Designing a nanobody against a RelE/ParE family toxin

A phenylalanine, a flat and oily ring carried on a helix, is a landmark of the site studied here. The target is a RelE/ParE family toxin from a type II toxin-antitoxin system, and the binder is a nanobody of 114 residues. Every structure and every gain or loss of binding below comes from computation, with no measurement to confirm it.

Target sequence: MAKITIKPQALSQFDEIVKSVIEFTGFETSGIRLQSDIFDKIEQIAFMPLSGRAREDGTRETFVRRYRIVYDYDRQADEVIILAIIHSSRLYPRL

Starting nanobody: DVQLQESGGGLVQAGGSLRLSCAASGSSISDYSIGWWRQAPGKEREFVARIIDGSTTLLADSVKGRFTISIDSAENTLALQMNRLKPEDTAVYYCFAIRRRLYWGQGTQVTVSS

Residues are numbered sequentially along each chain, without an antibody numbering scheme, which makes the landmark target F39. Target residues are always marked as such, and all others belong to the binder, whose binding loops are CDR1, CDR2 and CDR3. Each trial changes the best design so far and is compared with it. At first this is the starting nanobody, which has no reliable predicted position on the target.

Problem 1. Sort S33→M + L59→S + R100→G into one of three bins: stronger binder, weaker binder or no change.

Solution. Stronger binder, by prediction. The nanobody now takes up a definite pose. In CDR1, M33 rests against target L11 and F14, an oily patch suited to methionine, while S59 in CDR2 grazes target E28 and I32. In CDR3, G100 forms a backbone-to-backbone hydrogen bond with target I6, which lies in a strand. Glycine may ease the loop's approach, but no replacement is tested alone. All three are carried forward.

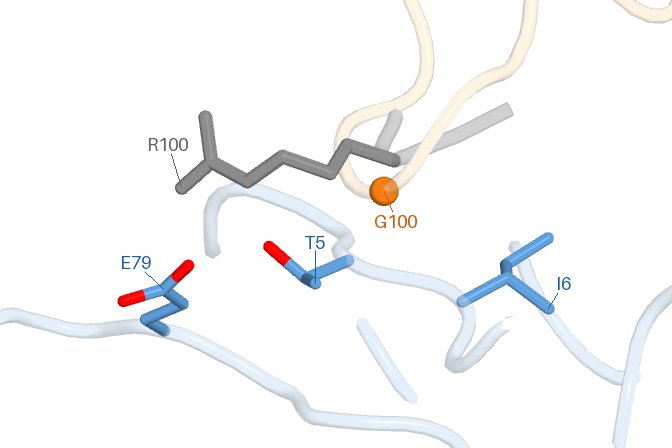
R100→G near target T5, I6 and E79, with the old side chain gray, the new residue orange and target residues blue. Each close-up shows one of several predicted models, with close polar atoms joined by dashes; the text counts only contacts that most of the models share.

Problem 2. Does I52→L + I98→F + G100→R compromise binding relative to the best design so far?

Solution. Yes, predicted binding is severely compromised. Beforehand, I52 in CDR2 lies against target K19, and I98 in CDR3 nestles among target I6, L11 and F39. Afterward, no dependable pose remains. A rigid ring may fit that hydrophobic cluster poorly, though the other replacements could also be responsible.

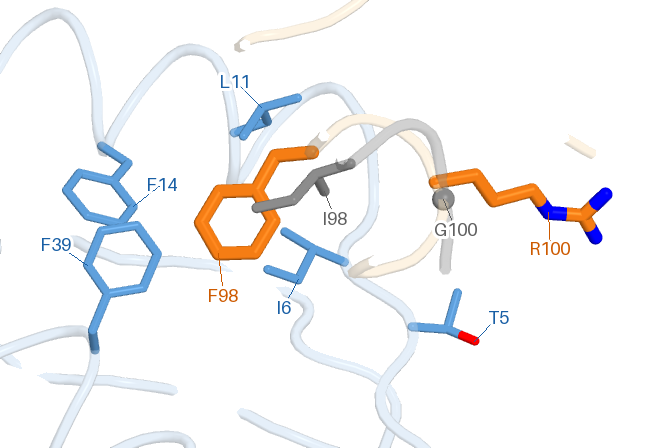
I98→F + G100→R with target I6, L11, F14 and F39.

Problem 3. Does M33→Y + L58→N hurt binding?

Solution. Yes, it is predicted to hurt badly. M33 covers target L11 and F14, and L58 in CDR2 leans on target E28 and I32, but the variant cannot be placed with confidence. Both replacements bring polar groups to largely oily contacts, which plausibly makes them costlier to bury.

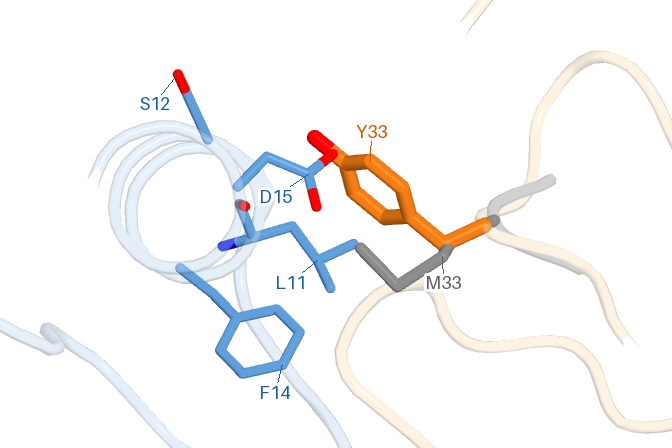
M33→Y laid onto the earlier pose, near target L11, F14 and D15.

Problem 4. Does binding survive R50→H + L58→F + F96→H intact?

Solution. No, modelled binding weakens greatly, and the pose becomes uncertain. R50 in CDR2 makes a salt bridge, a pairing of opposite charges, with target D15 and a hydrogen bond to target Q35. Histidine is shorter and mostly neutral, so it probably cannot do both jobs. The L58 contacts and the light touch of CDR3's F96 on target F39 are also at stake.

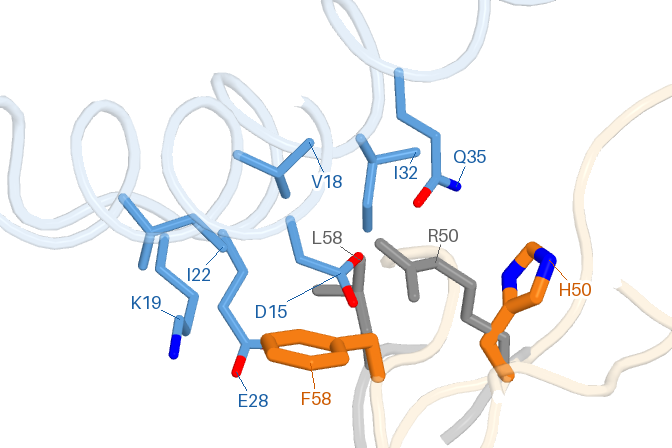
R50→H + L58→F laid onto the earlier pose, near target D15, E28, I32 and Q35.

Problem 5. With R50→V + L58→M + F96→L, does the binder become less sticky toward the target?

Solution. Yes, far less sticky in the prediction, with no settled pose. Positions 58 and 96 stay hydrophobic, whereas valine has nothing to offer the charge of target D15 or the amide of target Q35. Losing R50 is therefore the likeliest cause.

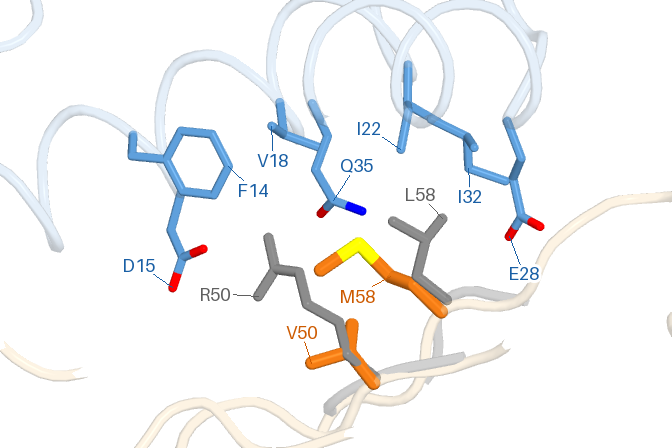
R50→V + L58→M laid onto the earlier pose, near target D15, I32 and Q35.

Problem 6. Would you expect D31→R + D53→R + G100→R to help the binder engage the target?

Solution. No, it is expected to hinder engagement severely, and no clear pose emerges. D31 in CDR1 has no lasting contact, but D53 in CDR2 forms a salt bridge with target K19 while sitting near the like charge of target D15. Arginine might relieve that repulsion, yet it would turn the salt bridge into a meeting of positive charges.

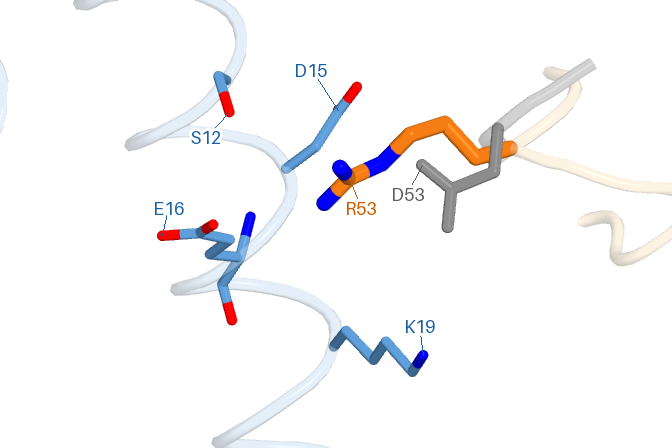
D53→R with target D15, E16 and K19.

Problem 7. Is the M33→N + I52→Q + L58→F variant a stronger binder, a weaker binder or unchanged?

Solution. A much weaker binder, as computed, with no reliable placement. Polar amides replace the hydrophobic side chains lying against target L11, F14 and K19, and a ring replaces the leucine beside target I32. Poorer packing is a reasonable inference, although its source cannot be singled out.

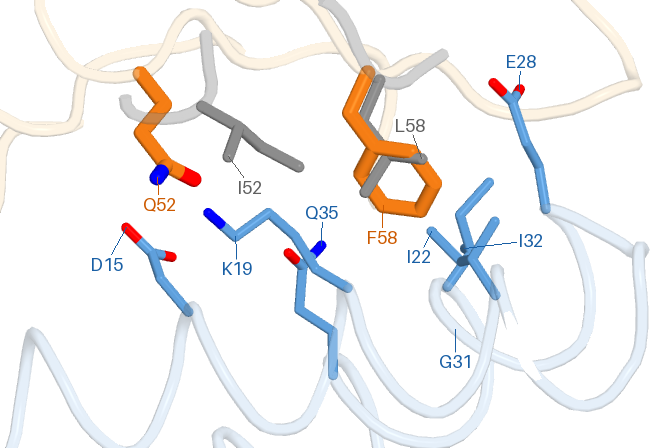
I52→Q + L58→F laid onto the earlier pose, near target K19, E28 and I32.

Problem 8. Does M33→S + S59→V + R101→P compromise binding?

Solution. No, it is a predicted improvement. R101 in CDR3 sits close to target K3, another positive charge. Proline removes that repulsion, brushes target I4 and T5, and may stiffen the loop. S33 keeps the contact with target L11 but gives up target F14, and V59 only skims target E28 and I32, as serine does. Elsewhere, I52 gains contact with target D15, while R50 stops packing against target Q35 but keeps its hydrogen bond. Charge relief is a plausible explanation, though it is not isolated. All three replacements are carried forward.

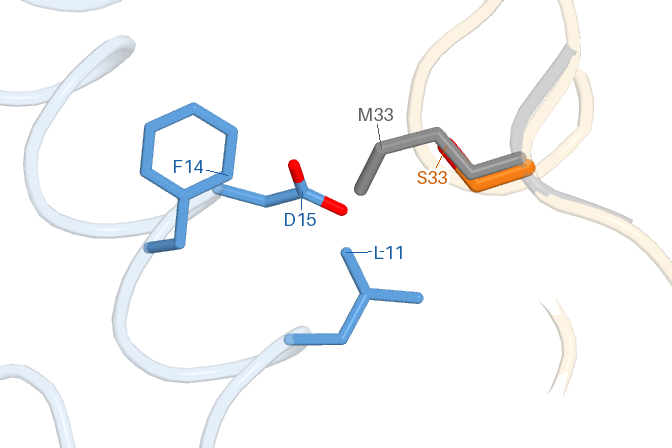
M33→S with target L11, F14 and D15.

Problem 9. Does R50→I + P101→L + L102→Q hurt binding?

Solution. Yes, predicted binding falls steeply, and the pose is no longer trustworthy. Isoleucine cannot reproduce the polar bonds of R50. In CDR3, L102 bonds through its backbone to target I4 and presses its side chain against target I4 and F39. Glutamine could keep the backbone bond but probably suits those oily neighbours less well.

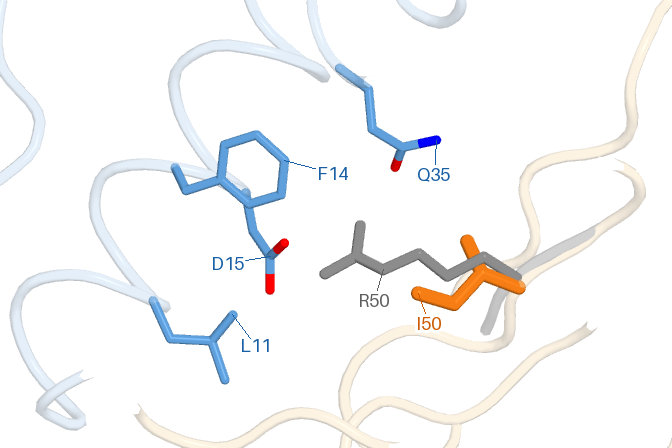
R50→I laid onto the earlier pose, near target D15 and Q35.

Problem 10. Does binding survive S33→F + G100→R + P101→R intact?

Solution. No, it weakens in the model, though a pose persists. F33 contacts target L11 and D15, and R50 again lies against target Q35. R100 keeps the backbone bond to target I6, so that bond does not require glycine. R101 packs against target K3 and T5 but restores the like-charge pairing, which may help explain why added contact brings no benefit.

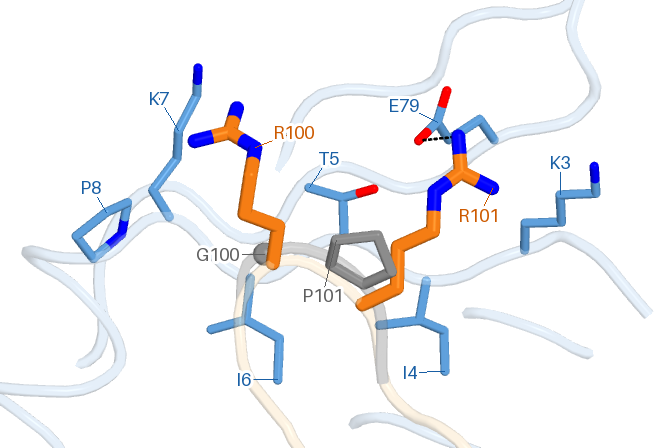
G100→R + P101→R with target K3, T5 and I6.

Problem 11. With S33→Y + R50→F, does the binder become less sticky?

Solution. Yes, it is computed to be much less sticky, and it finds no convincing pose. Tyrosine adds bulk beside target L11, while phenylalanine removes the partner of target D15 and Q35. Size alone seems a poor substitute for the charge and hydrogen bonding of arginine.

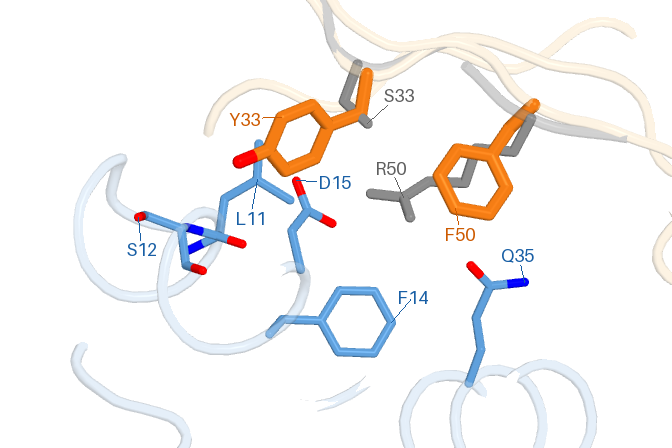
S33→Y + R50→F laid onto the earlier pose, near target L11, D15 and Q35.

Problem 12. Would you expect D53→Y + G100→W + P101→I to help engagement?

Solution. No, the prediction is a large setback, with no dependable pose. Tyrosine cannot form the salt bridge to target K19. Replacing glycine and proline together also changes the shapes CDR3 prefers, which could pull its backbone away from target I6.

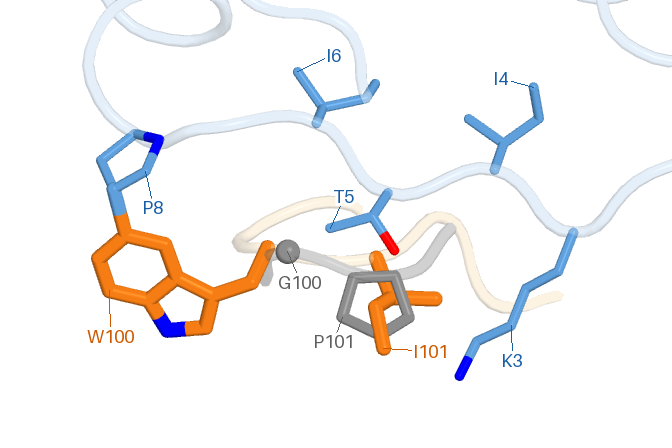
G100→W + P101→I with target I4, T5 and I6.

Problem 13. Which bin fits R50→S + L58→N + G100→L: stronger, weaker or no change?

Solution. Weaker, by a wide predicted margin, and the placement is uncertain. Serine lacks the reach and charge that R50 offers target D15, asparagine is a polar neighbour for target I32, and leucine adds bulk near target I6. Any of these could contribute.

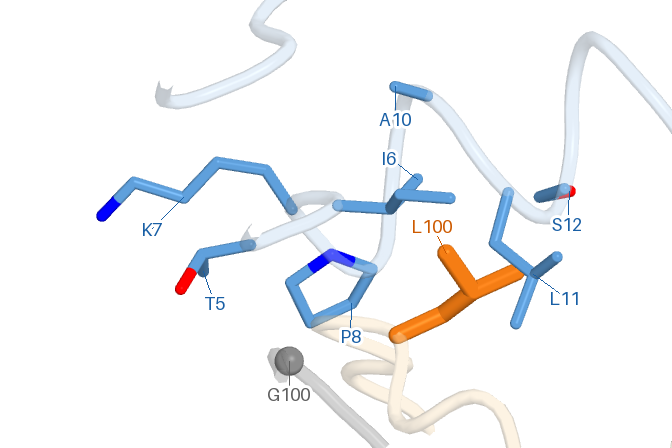
G100→L laid onto the earlier pose, near target T5, I6 and P8.

Problem 14. Does V59→L + P101→R + L102→Q compromise binding?

Solution. Yes, modelled binding suffers heavily, and no firm pose remains. V59 makes only glancing contact, and R101 is compatible with a pose in trials 1 and 10. Suspicion thus falls on losing the leucine against target I4 and F39, although L59, also present in the starting nanobody, is not cleared.

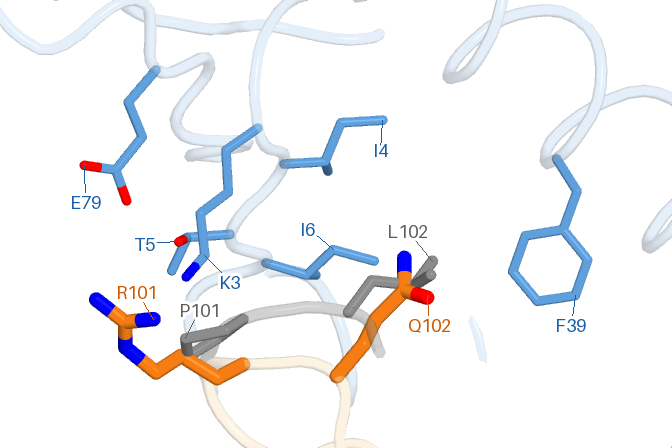
P101→R + L102→Q with target K3, I4 and F39.

Problem 15. Does G100→R + P101→R + L102→Q hurt binding?

Solution. Yes, a large loss is predicted, again without a reliable pose. These replacements rewrite the stretch of CDR3 that runs along target I4, T5 and I6. Extra positive charge near target K3 and the loss of an oily side chain may both work against that pairing.

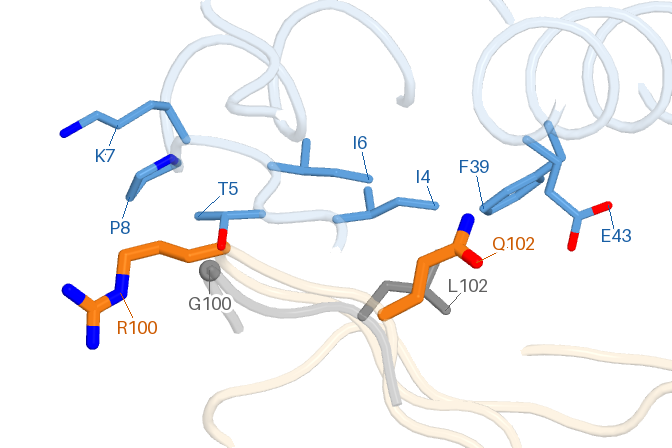
G100→R + L102→Q laid onto the earlier pose, near target I4, I6 and F39.

Problem 16. Does binding survive D31→K + D53→P + G100→R intact?

Solution. No, computed binding weakens sharply, and the pose is unresolved. As in trial 6, the binder becomes more positive, loses its acidic partner for target K19 and gives up the glycine beside target I6. Proline may also distort CDR2. Both trials change the same positions, so their effects cannot be separated.

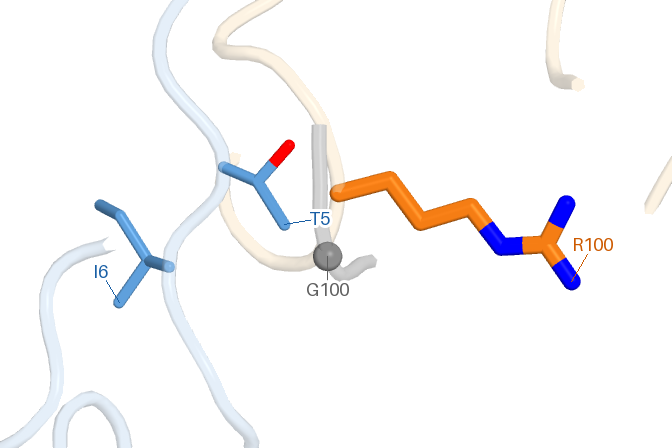
G100→R with target T5 and I6.

Problem 17. With L58→V + G100→Y + L102→F, does the binder become less sticky?

Solution. Yes, far less so in the model, which gives no clear placement. Positions 58 and 102 remain hydrophobic, but valine may fall short of target I32, and phenylalanine may crowd target I4 and F39. Tyrosine in place of the flexible glycine could equally be at fault.

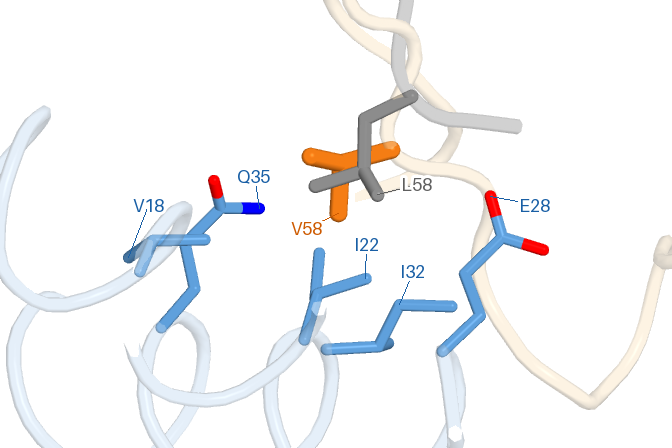
L58→V with target I22, E28 and I32.

Problem 18. Would you expect S28→T + F96→Y to help engagement?

Solution. Yes, it is predicted to help greatly. Where F96 only grazes target F39, Y96 settles against it, while I98 loses its own contact with that ring. Position 28 in CDR1 has no steady target contact before or after. Closer aromatic packing is the likelier explanation, although an indirect effect of T28 cannot be excluded, and the contacts show no specific role for the tyrosine hydroxyl. Both replacements are carried forward.

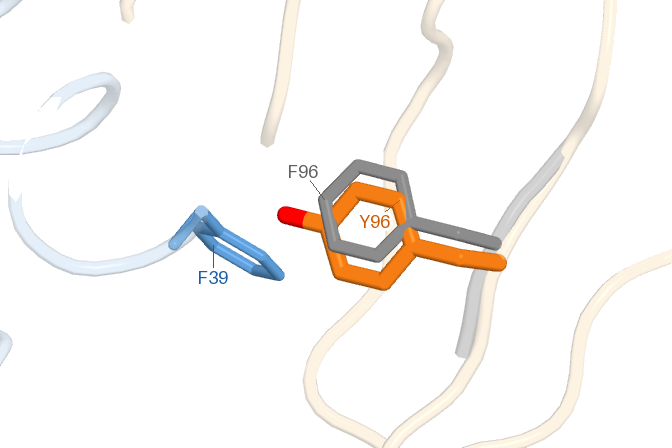
F96→Y with target F39.

Problem 19. Sort I52→F + Y96→T: stronger binder, weaker binder or no change?

Solution. A far weaker binder, by prediction. F52 touches target D15 and K19 just as isoleucine does, but the short T96 has no steady contact. I98 returns to target F39 without rescuing the result. This supports a role for the ring at position 96, though added bulk at 52 may also cost something.

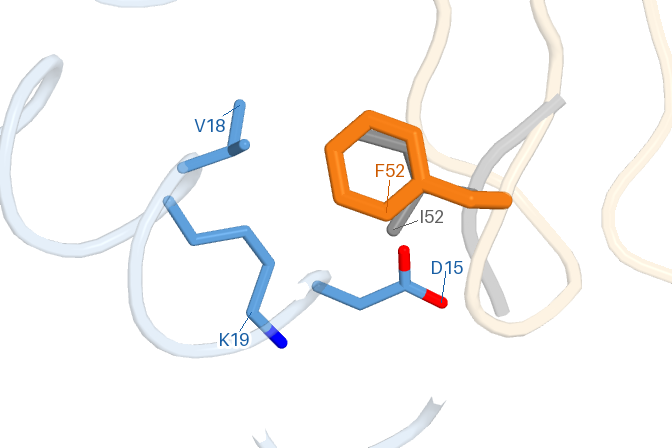
I52→F with target D15, V18 and K19.

The overall best design comes from trial 18 and differs from the start by S28→T + L59→V + F96→Y + R100→G + R101→P. It is predicted to bind far better than the starting nanobody, with moderate confidence in the modelled interface.

Final sequence: DVQLQESGGGLVQAGGSLRLSCAASGSTISDYSIGWWRQAPGKEREFVARIIDGSTTLVADSVKGRFTISIDSAENTLALQMNRLKPEDTAVYYCYAIRGPLYWGQGTQVTVSS

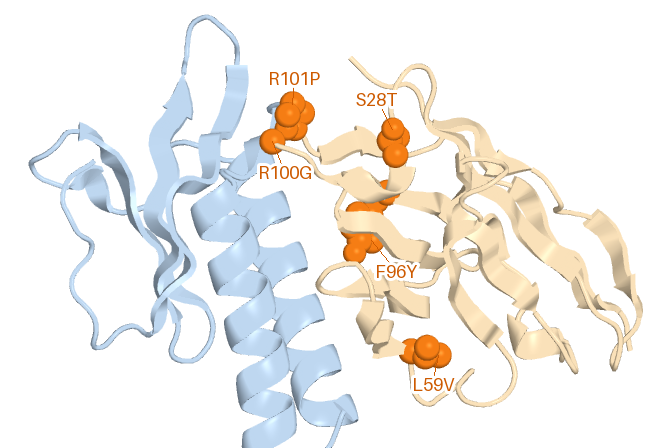
The whole final complex, with the target pale blue, the binder pale orange and side chains that differ from the start as orange spheres.

What does this target want from a binder? Along its strand, the predictions favor a CDR3 that pairs backbone to backbone, G100 with target I6 and L102 with target I4, with an uncharged proline between them. On the hydrophobic surface nearby, they favor a tyrosine ring at 96 against target F39 and aliphatic side chains at 98 and 102 against target I4, I6 and L11. A small serine at 33 suffices beside target L11.

Along the helices, the predictions favor a long positive side chain at 50 for target D15 and Q35, an acid at 53 for target K19, and aliphatic packing from I52 and L58. The framework contributes too, though no trial tests it: W37 lies against target S36 and F39, F47 against target I32 and Q35, R45 and K64 form salt bridges with target E43 and E28 respectively, and D61 hydrogen-bonds to target T29.

The predictions disfavor designs that remove R50 or D53, put polar side chains at 58 or 102, add bulk at 100, place positive charge near target K3 or drop the ring at 96. Because every trial combines replacements, each of these preferences is an inference from how the combinations fare.